Client: What chemical problem does this site on glycine cleavage system H protein pose?

Consultant: It is acidic and largely helical, with greasy side chains and threonines among the carboxylates. A binder has to cover the nonpolar surface without stranding the polar groups.

Client: My binder is a nanobody, numbered sequentially rather than by an antibody scheme.

The target: MNPESCKYTEDHEWIYTENNVSTIGISKFAADELGEIVFVELPEKDSTLTNKDEFGTLESVKTVSSLYSPASGKIIDTNTSLEDDPGIVNQSPQEKGWLIKLELSDKSELDSLMSYDEYKTFLDTL

The starting nanobody: QVQLQESGGGLVQAGGSLRLSCAASGNIDGFYIMGWYRQAPGKEREFVAAILWSGRTNYADSVKGRFTISRDNAKNTVYLQMNSLKPEDTAVYYCASGGGLYWGQGTQVTVSS

This is the structural model for those sequences.
């Protein structure tokens, strides 16, 4: 996904939306901060998420981090490649390293997320 | 268009306090993160504090513990409470929003020894 076309959360998740389908992952900043990811725990397809729900876990060599949904919807796909090769999240966080796809229930929730420019400013203040 | 209007600057003795305000108006795209920057004569503009719509804050090391940023989302207004002021805090203070897309005109803060 083009980073400039994504929206971002304070927890460093990105969301990219076409029509009513969103793809969700973690930013390059988050992947770099975590270090080598060795395990990814994702929910089952067809589960429903509410905005800000914890939906999964990333385990790196340094730490364990929770994943929070940037929007409400139904999980219609999960990246099963990460079961065998979690390092894809480090190598390609905003393309091959996507985590879940949601069918959105409320597109207006995206309006309260950071743009790419706002996210860059947020990173600079840390 | 977005307009940012700073107020509350002035002259104060060292150890004193000031509270700056930044009223935002117009098209509110990019108001998720707002902040304060300052520029002293002959120096580059530097980051002071930022606040997100959620209330999360970040501060430059030089002001931590002395300055507090807050916001009133209903009024689209951001505040900077500046306590224990030092002569080195003397600068023009700028409000900024939208990842640096919009800037106020600045308000002068002068701290006398």
């Amino acid at each position: 996904m083009n980073p400039e076309s994504c929206k971002y959360t304070e927890d460093h998740e990105w969301i990219y939306t076409e029509n009513n389908v969103s793809t969700i992952g973690i930013s390059k900043f988050a992947a770099d901060e975590l270090g080598e990811i060795v395990f990814v725990e994702l929910p089952e397809k067809d589960s429903t998420l509410t905005n800000k729900d914890e939906f999964g876990t990333l385990e790196s060599v340094k730490t364990v981090s929770s994943l929070y949904s940037p929007a409400s919807g139904k999980i219609i796909d999960t990246n099963t490649s990460l079961e065998d090769d979690p390092g894809i999240v480090n190598q390609s966080p905003q393309e091959k390293g996507w985590l879940i796809k949601l069918e959105l229930s409320d597109k207006s929730e995206l309006d309260s997320l950071m743009s790419y420019d706002e996210y860059k400013t947020f990173l600079d203040t840390l | 268009q977005v307009q940012l209007q700073e107020s509350g600057g002035g002259l104060v003795q060292a150890g004193g306090s000031l509270r700056l305000s930044c009223a935002a108006s117009g098209n509110i795209d990019g108001f998720y993160i707002m902040g304060w920057y300052r520029q002293a004569p002959g120096k580059e503009r530097e980051f002071v504090a930022a606040i997100l719509w959620s209330g999360r804050t970040n501060y430059a090391d030089s002001v931590k513990g002395r300055f507090t940023i807050s916001r009133d989302n209903a009024k689209n207004t951001v505040y900077l409470q500046m306590n224990s002021l030092k002569p080195e805090d003397t600068a023009v203070y700028y409000c900024a929003s939208g990842g640096g897309l919009y800037w106020g005109q600045g308000t002068q803060v002068t701290v006398s020894s």

Consultant: Every structure and binding effect here is a computational judgement, not a measurement. We compare each mutant with the parent, the best design so far.

Client: Would F31D in CDR1 with G98L in CDR3 change binding? Both original residues just graze target E118.

Consultant: Yes, predicted binding is much weaker. The mutant has no reliable placement. Aspartate may be repelled by the acidic surface, or leucine may crowd the loop.

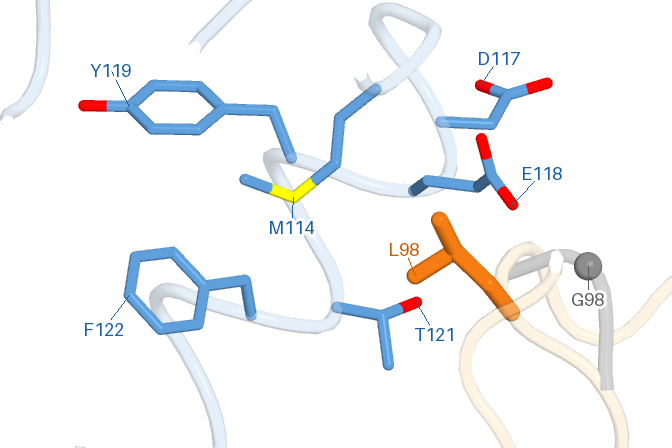
G98L overlaid on the parent's pose near target D117, E118 and T121, with the old side chain gray, the new one orange and target residues blue. Only one of the repeated predictions is pictured each time, with dashes for its possible hydrogen bonds; only those that persist from model to model count as bonds in the text.

Client: How does binding shift with I33A and L52T? I33 in CDR1 rests against target E118, T121 and F122, and L52 in CDR2 against E10 and F122.

Consultant: Sharply downward, by prediction, with no settled binding mode. Both side chains shrink, probably uncovering target F122, though their effects can't be separated.

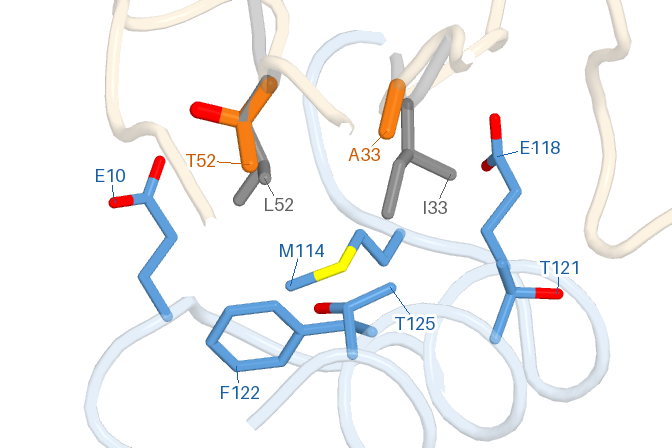
I33A and L52T overlaid on the parent's pose around target E10 and F122.

Client: Do W53R and G100L leave affinity intact? W53 in CDR2 has no consistent contact, and G100 in CDR3 brushes target T121.

Consultant: Predicted affinity actually rises greatly, making this the parent. L100 lies against target T121 and R53 skims D111 and S112, although binder G99 loses its backbone hydrogen bond to T121. Added nonpolar contact and positive charge near an acid could both help.

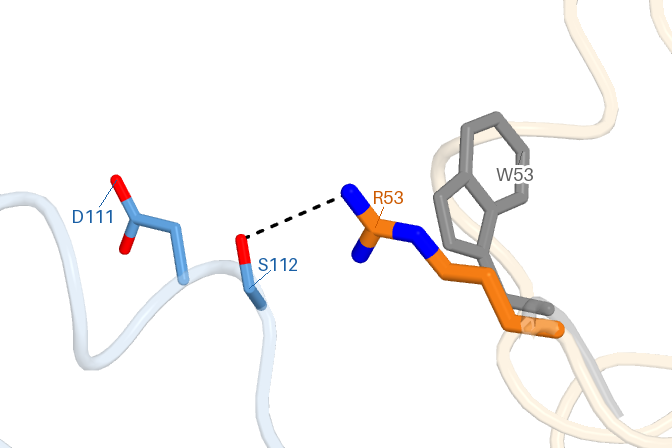
W53R beside target D111 and S112.

Client: Is the CDR2 mutant S54T with R56P predicted to bind more strongly? S54 hydrogen-bonds to target E10, and R56 leans on F122.

Consultant: No, it appears far weaker, and its position is uncertain. Proline removes a long cationic side chain and constrains the backbone, while threonine's methyl might disturb the hydrogen bond.

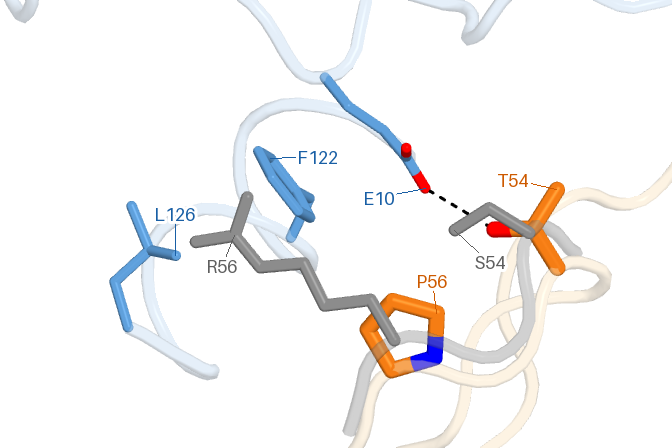
S54T and R56P near target E10, F122 and L126.

Client: Characterise F31V with S54M. F31 lightly touches target E118, and S54 has that bond to E10.

Consultant: Severely impaired binding is predicted, with no dependable pose. Methionine can't replace serine's hydroxyl as a partner for the carboxylate, a plausible cause, but F31V may contribute.

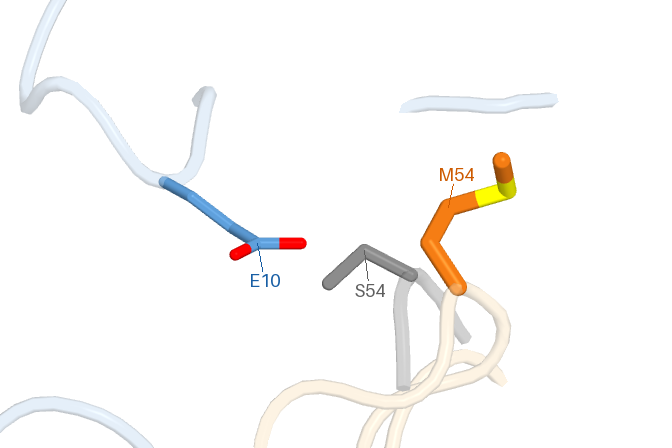
S54M overlaid on the parent's pose beside target E10.

Client: Any penalty from F31K with A50K? F31 is at the fringe by target E118, while A50 in CDR2 sits against T125.

Consultant: Yes, a heavy predicted penalty, and no convincing complex. Positive charge evidently isn't enough on this acidic target. Lysine may be too long for alanine's space, though neither mutation is isolated.

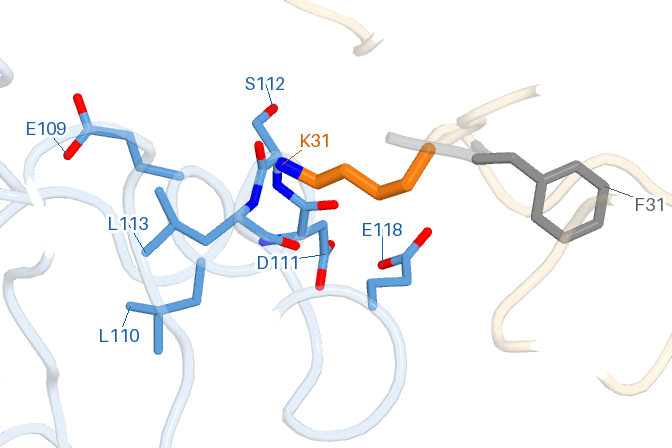
F31K overlaid on the parent's pose near target D111, S112 and E118.

Client: Would Y32F with N58G make a difference? Y32 in CDR1 hydrogen-bonds to target E10, lies along S112, L113 and M114, and bonds to E118 through its backbone. N58 in CDR2 touches and hydrogen-bonds to T125.

Consultant: Yes, modelled binding is far weaker, and the docking is unresolved. Each mutation deletes a hydrogen-bonding group, so either or both could be responsible.

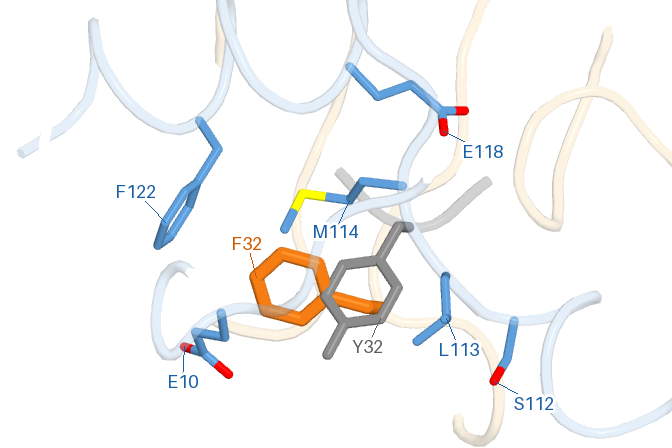
Y32F among target E10, S112, M114 and E118.

Client: Which way does A50D move binding? The alanine nestles against target T125.

Consultant: Steeply downward in the prediction, with no trustworthy placement. This single mutation suggests a snug spot unsuited to a larger, charged group, which would fit the lysine mutant too.

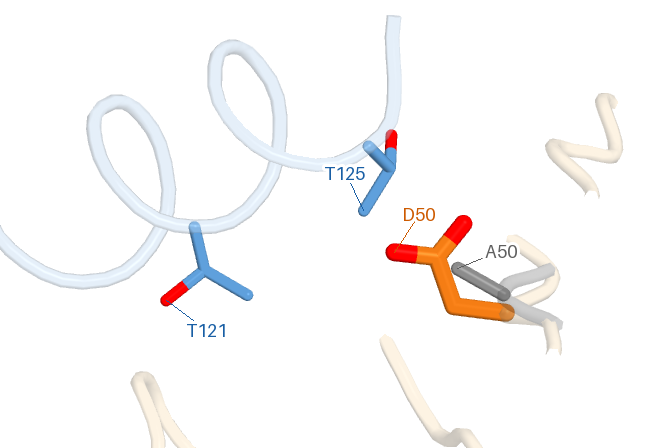
A50D overlaid on the parent's pose near target T121 and T125.

Client: Does affinity survive R56P alone, replacing the arginine against target F122?

Consultant: No, predicted affinity drops drastically and no clear pose emerges. Proline suffices without S54T, perhaps through lost contact, lost charge or a distorted loop.

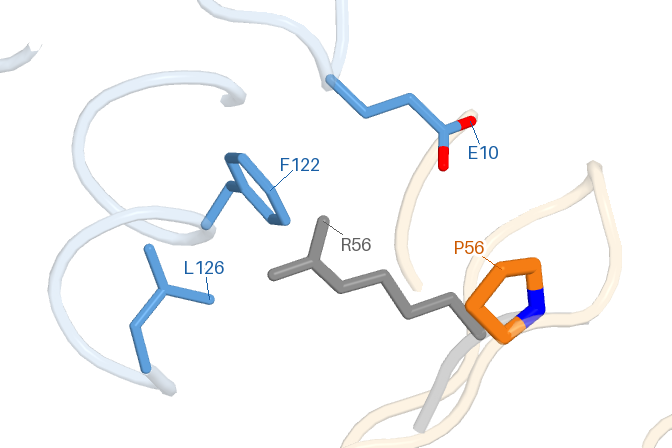
R56P near target E10, F122 and L126.

Client: Is S54P with R56S expected to bind more strongly? Those are again the residues meeting target E10 and F122, respectively.

Consultant: No, it appears much weaker. P54 only grazes target E10, and S56 hydrogen-bonds to it instead. Relocating the hydroxyl apparently doesn't make up for proline in the loop and the missing arginine against F122.

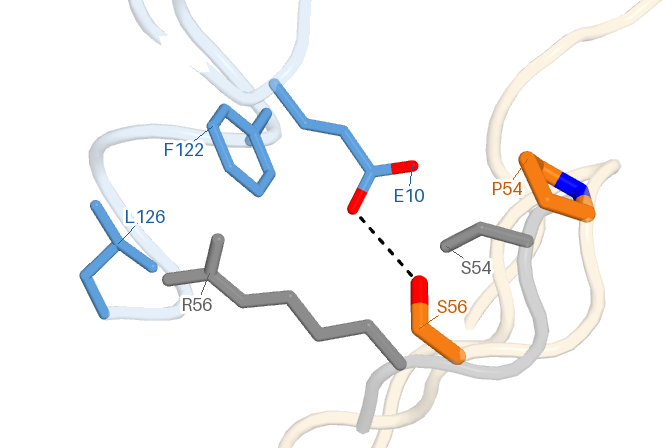
S54P and R56S near target E10 and F122.

Client: How would you describe Y32F with L52A? Y32 bonds to target E10 and covers S112 to M114, while L52 contacts E10 and F122.

Consultant: Binding is predicted to be badly impaired, with no definite orientation. Both mutants that shorten L52 fare poorly, suggesting its bulk matters, but neither that change nor Y32F is seen alone.

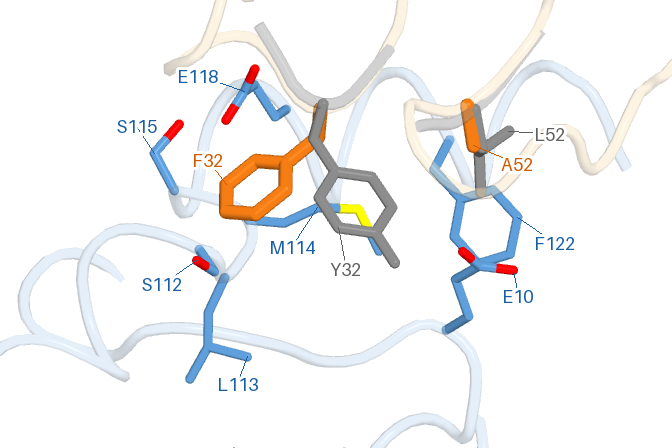
Y32F and L52A overlaid on the parent's pose around target E10, M114 and F122.

Client: Is there a cost to reverting with R53W and adding L101D? R53 skims target D111 and S112, and L101 in CDR3 has no regular contact.

Consultant: Yes, a clear predicted cost. W53 finds no lasting partner, and D101 sits near the like charge of target D117. Either the lost cation or the added acid might explain it.

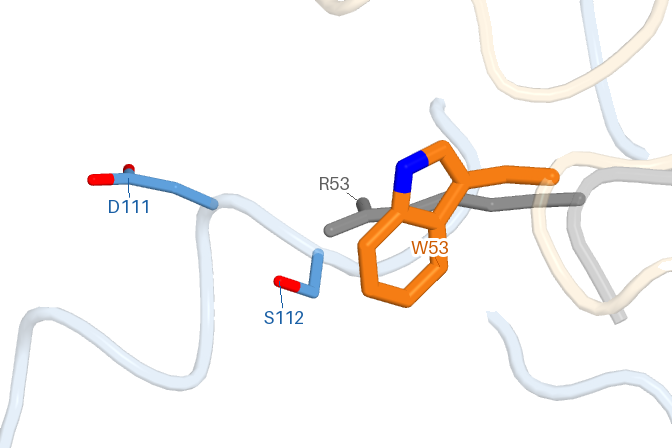
R53W near target D111 and S112.

Client: Would L101D alone, replacing that unengaged leucine, alter binding?

Consultant: Yes, predicted binding is stronger, and this becomes the parent. D101 is still near target D117, so the contacts don't explain the gain. The previous mutant differs only by R53W, which points to arginine being preferable there, probably for its charge.

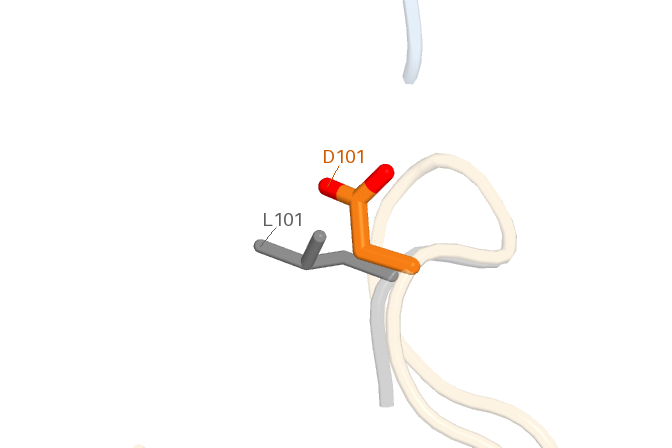
L101D, with no target residue close enough to draw.

Client: Where does binding go with F31I and Y32Q? F31 brushes target E118. Y32 hydrogen-bonds to E10, contacts S112 and M114, and has its backbone bond to E118.

Consultant: Upward, by prediction, so both join the parent. I31 remains peripheral. Q32 keeps the backbone bond, hydrogen-bonds to the backbone of target D111, and lies against S112, L113, M114 and E118. Binder R56 also gains a bond to the backbone of E10. Glutamine's flexible amide may suit this polar edge, but the credit belongs to the pair.

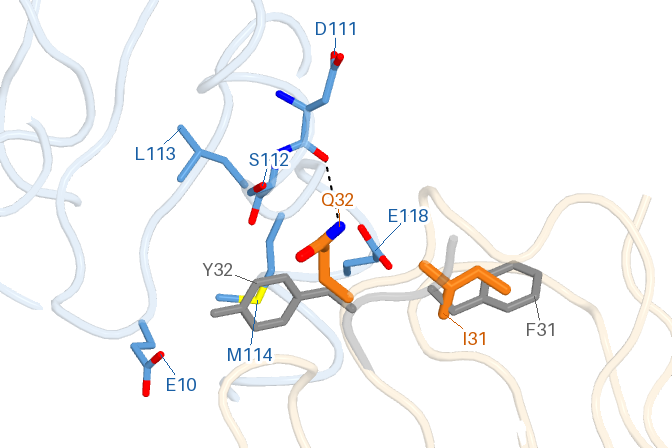
F31I and Y32Q near target E10, D111, M114 and E118.

Client: Is affinity preserved with G30S and I33V in CDR1? G30 grazes target E118, and I33 sits against E118, T121 and F122.

Consultant: No, predicted affinity falls steeply, leaving the pose in doubt. Valine may leave a gap, as alanine might, or the loop may need glycine's flexibility.

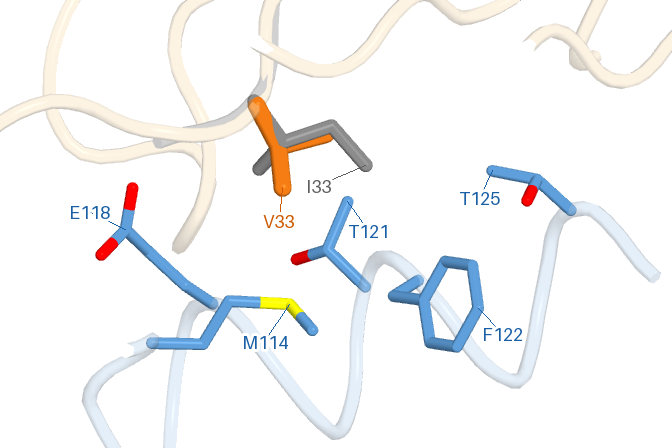
I33V beside target E118, T121 and F122.

Client: Is I31R with G99D predicted to bind more tightly? I31 brushes target E118, and G99 in CDR3 skims D117, E118 and T121.

Consultant: No, it appears far weaker. The light contacts persist, and binder G98 even gains a backbone hydrogen bond to T121. Aspartate beside the target's acids may be repelled, although I31R could share the blame.

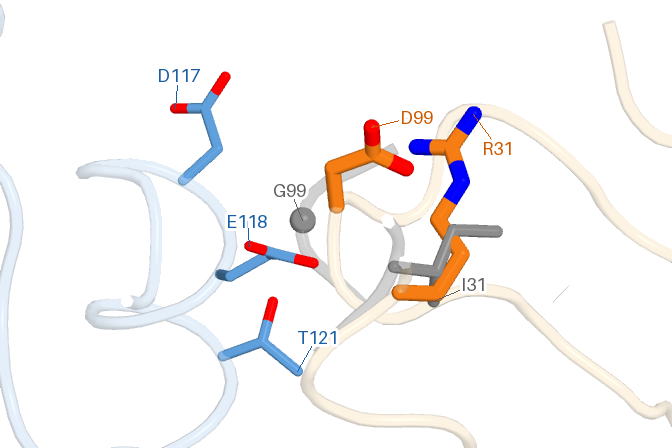
I31R and G99D near target D117, E118 and T121.

Client: What is the outcome of G30V with R56K? G30 just reaches target E118. R56 now forms a salt bridge with E10, bonds to its backbone and leans on F122.

Consultant: Greatly impaired binding is predicted. V30 grazes target D111, and K56 makes only glancing contact with E10 and F122. Lysine keeps the charge but lacks arginine's flat, multi-donor head, a likely loss, though G30V may also matter.

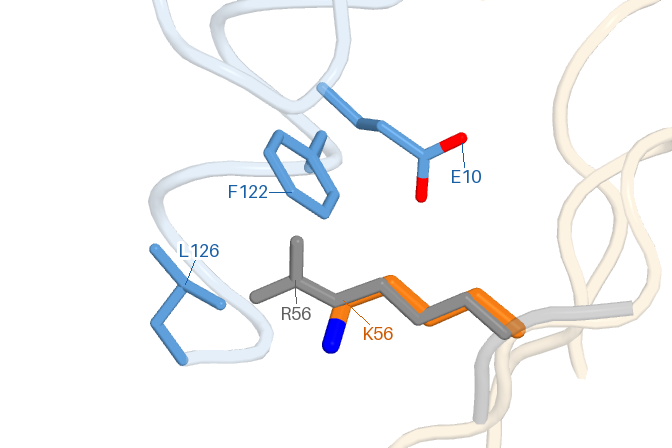
R56K near target E10, F122 and L126.

Client: Which design comes out best overall?

Consultant: The one carrying F31I, Y32Q, W53R, G100L and L101D. It is predicted to bind far better than the start, with a confidently modelled interface.

Its sequence: QVQLQESGGGLVQAGGSLRLSCAASGNIDGIQIMGWYRQAPGKEREFVAAILRSGRTNYADSVKGRFTISRDNAKNTVYLQMNSLKPEDTAVYYCASGGLDYWGQGTQVTVSS

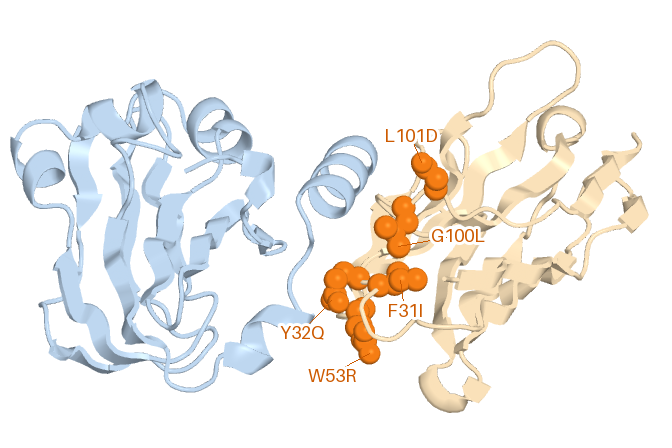
The final complex, with target pale blue, binder pale orange and side chains that differ from the start as orange spheres.

Client: So what does this target want from a binder?

Consultant: The predictions favor nonpolar cover bordered by well-placed polar groups. Binder I33 and L52 supply branched bulk over target F122. S54 offers a small hydroxyl to target E10, while R56 pairs with that acid and also contacts F122. Target T125 is held by framework F47, small A50 and hydrogen-bonding N58. Binder Q32 follows the target from D111 to M114 and reaches E118. Around the edge, the predictions favor keeping R53 near target D111, L100, which arrives against T121, and the unexplained D101.

They argue against charged bulk at binder position 50 and proline at 56. More tentatively, since the evidence comes from paired mutations, avoid shrinking I33 or L52, replacing S54, N58 or the glycines at 30, 98 and 99, and treating lysine as a substitute for R56.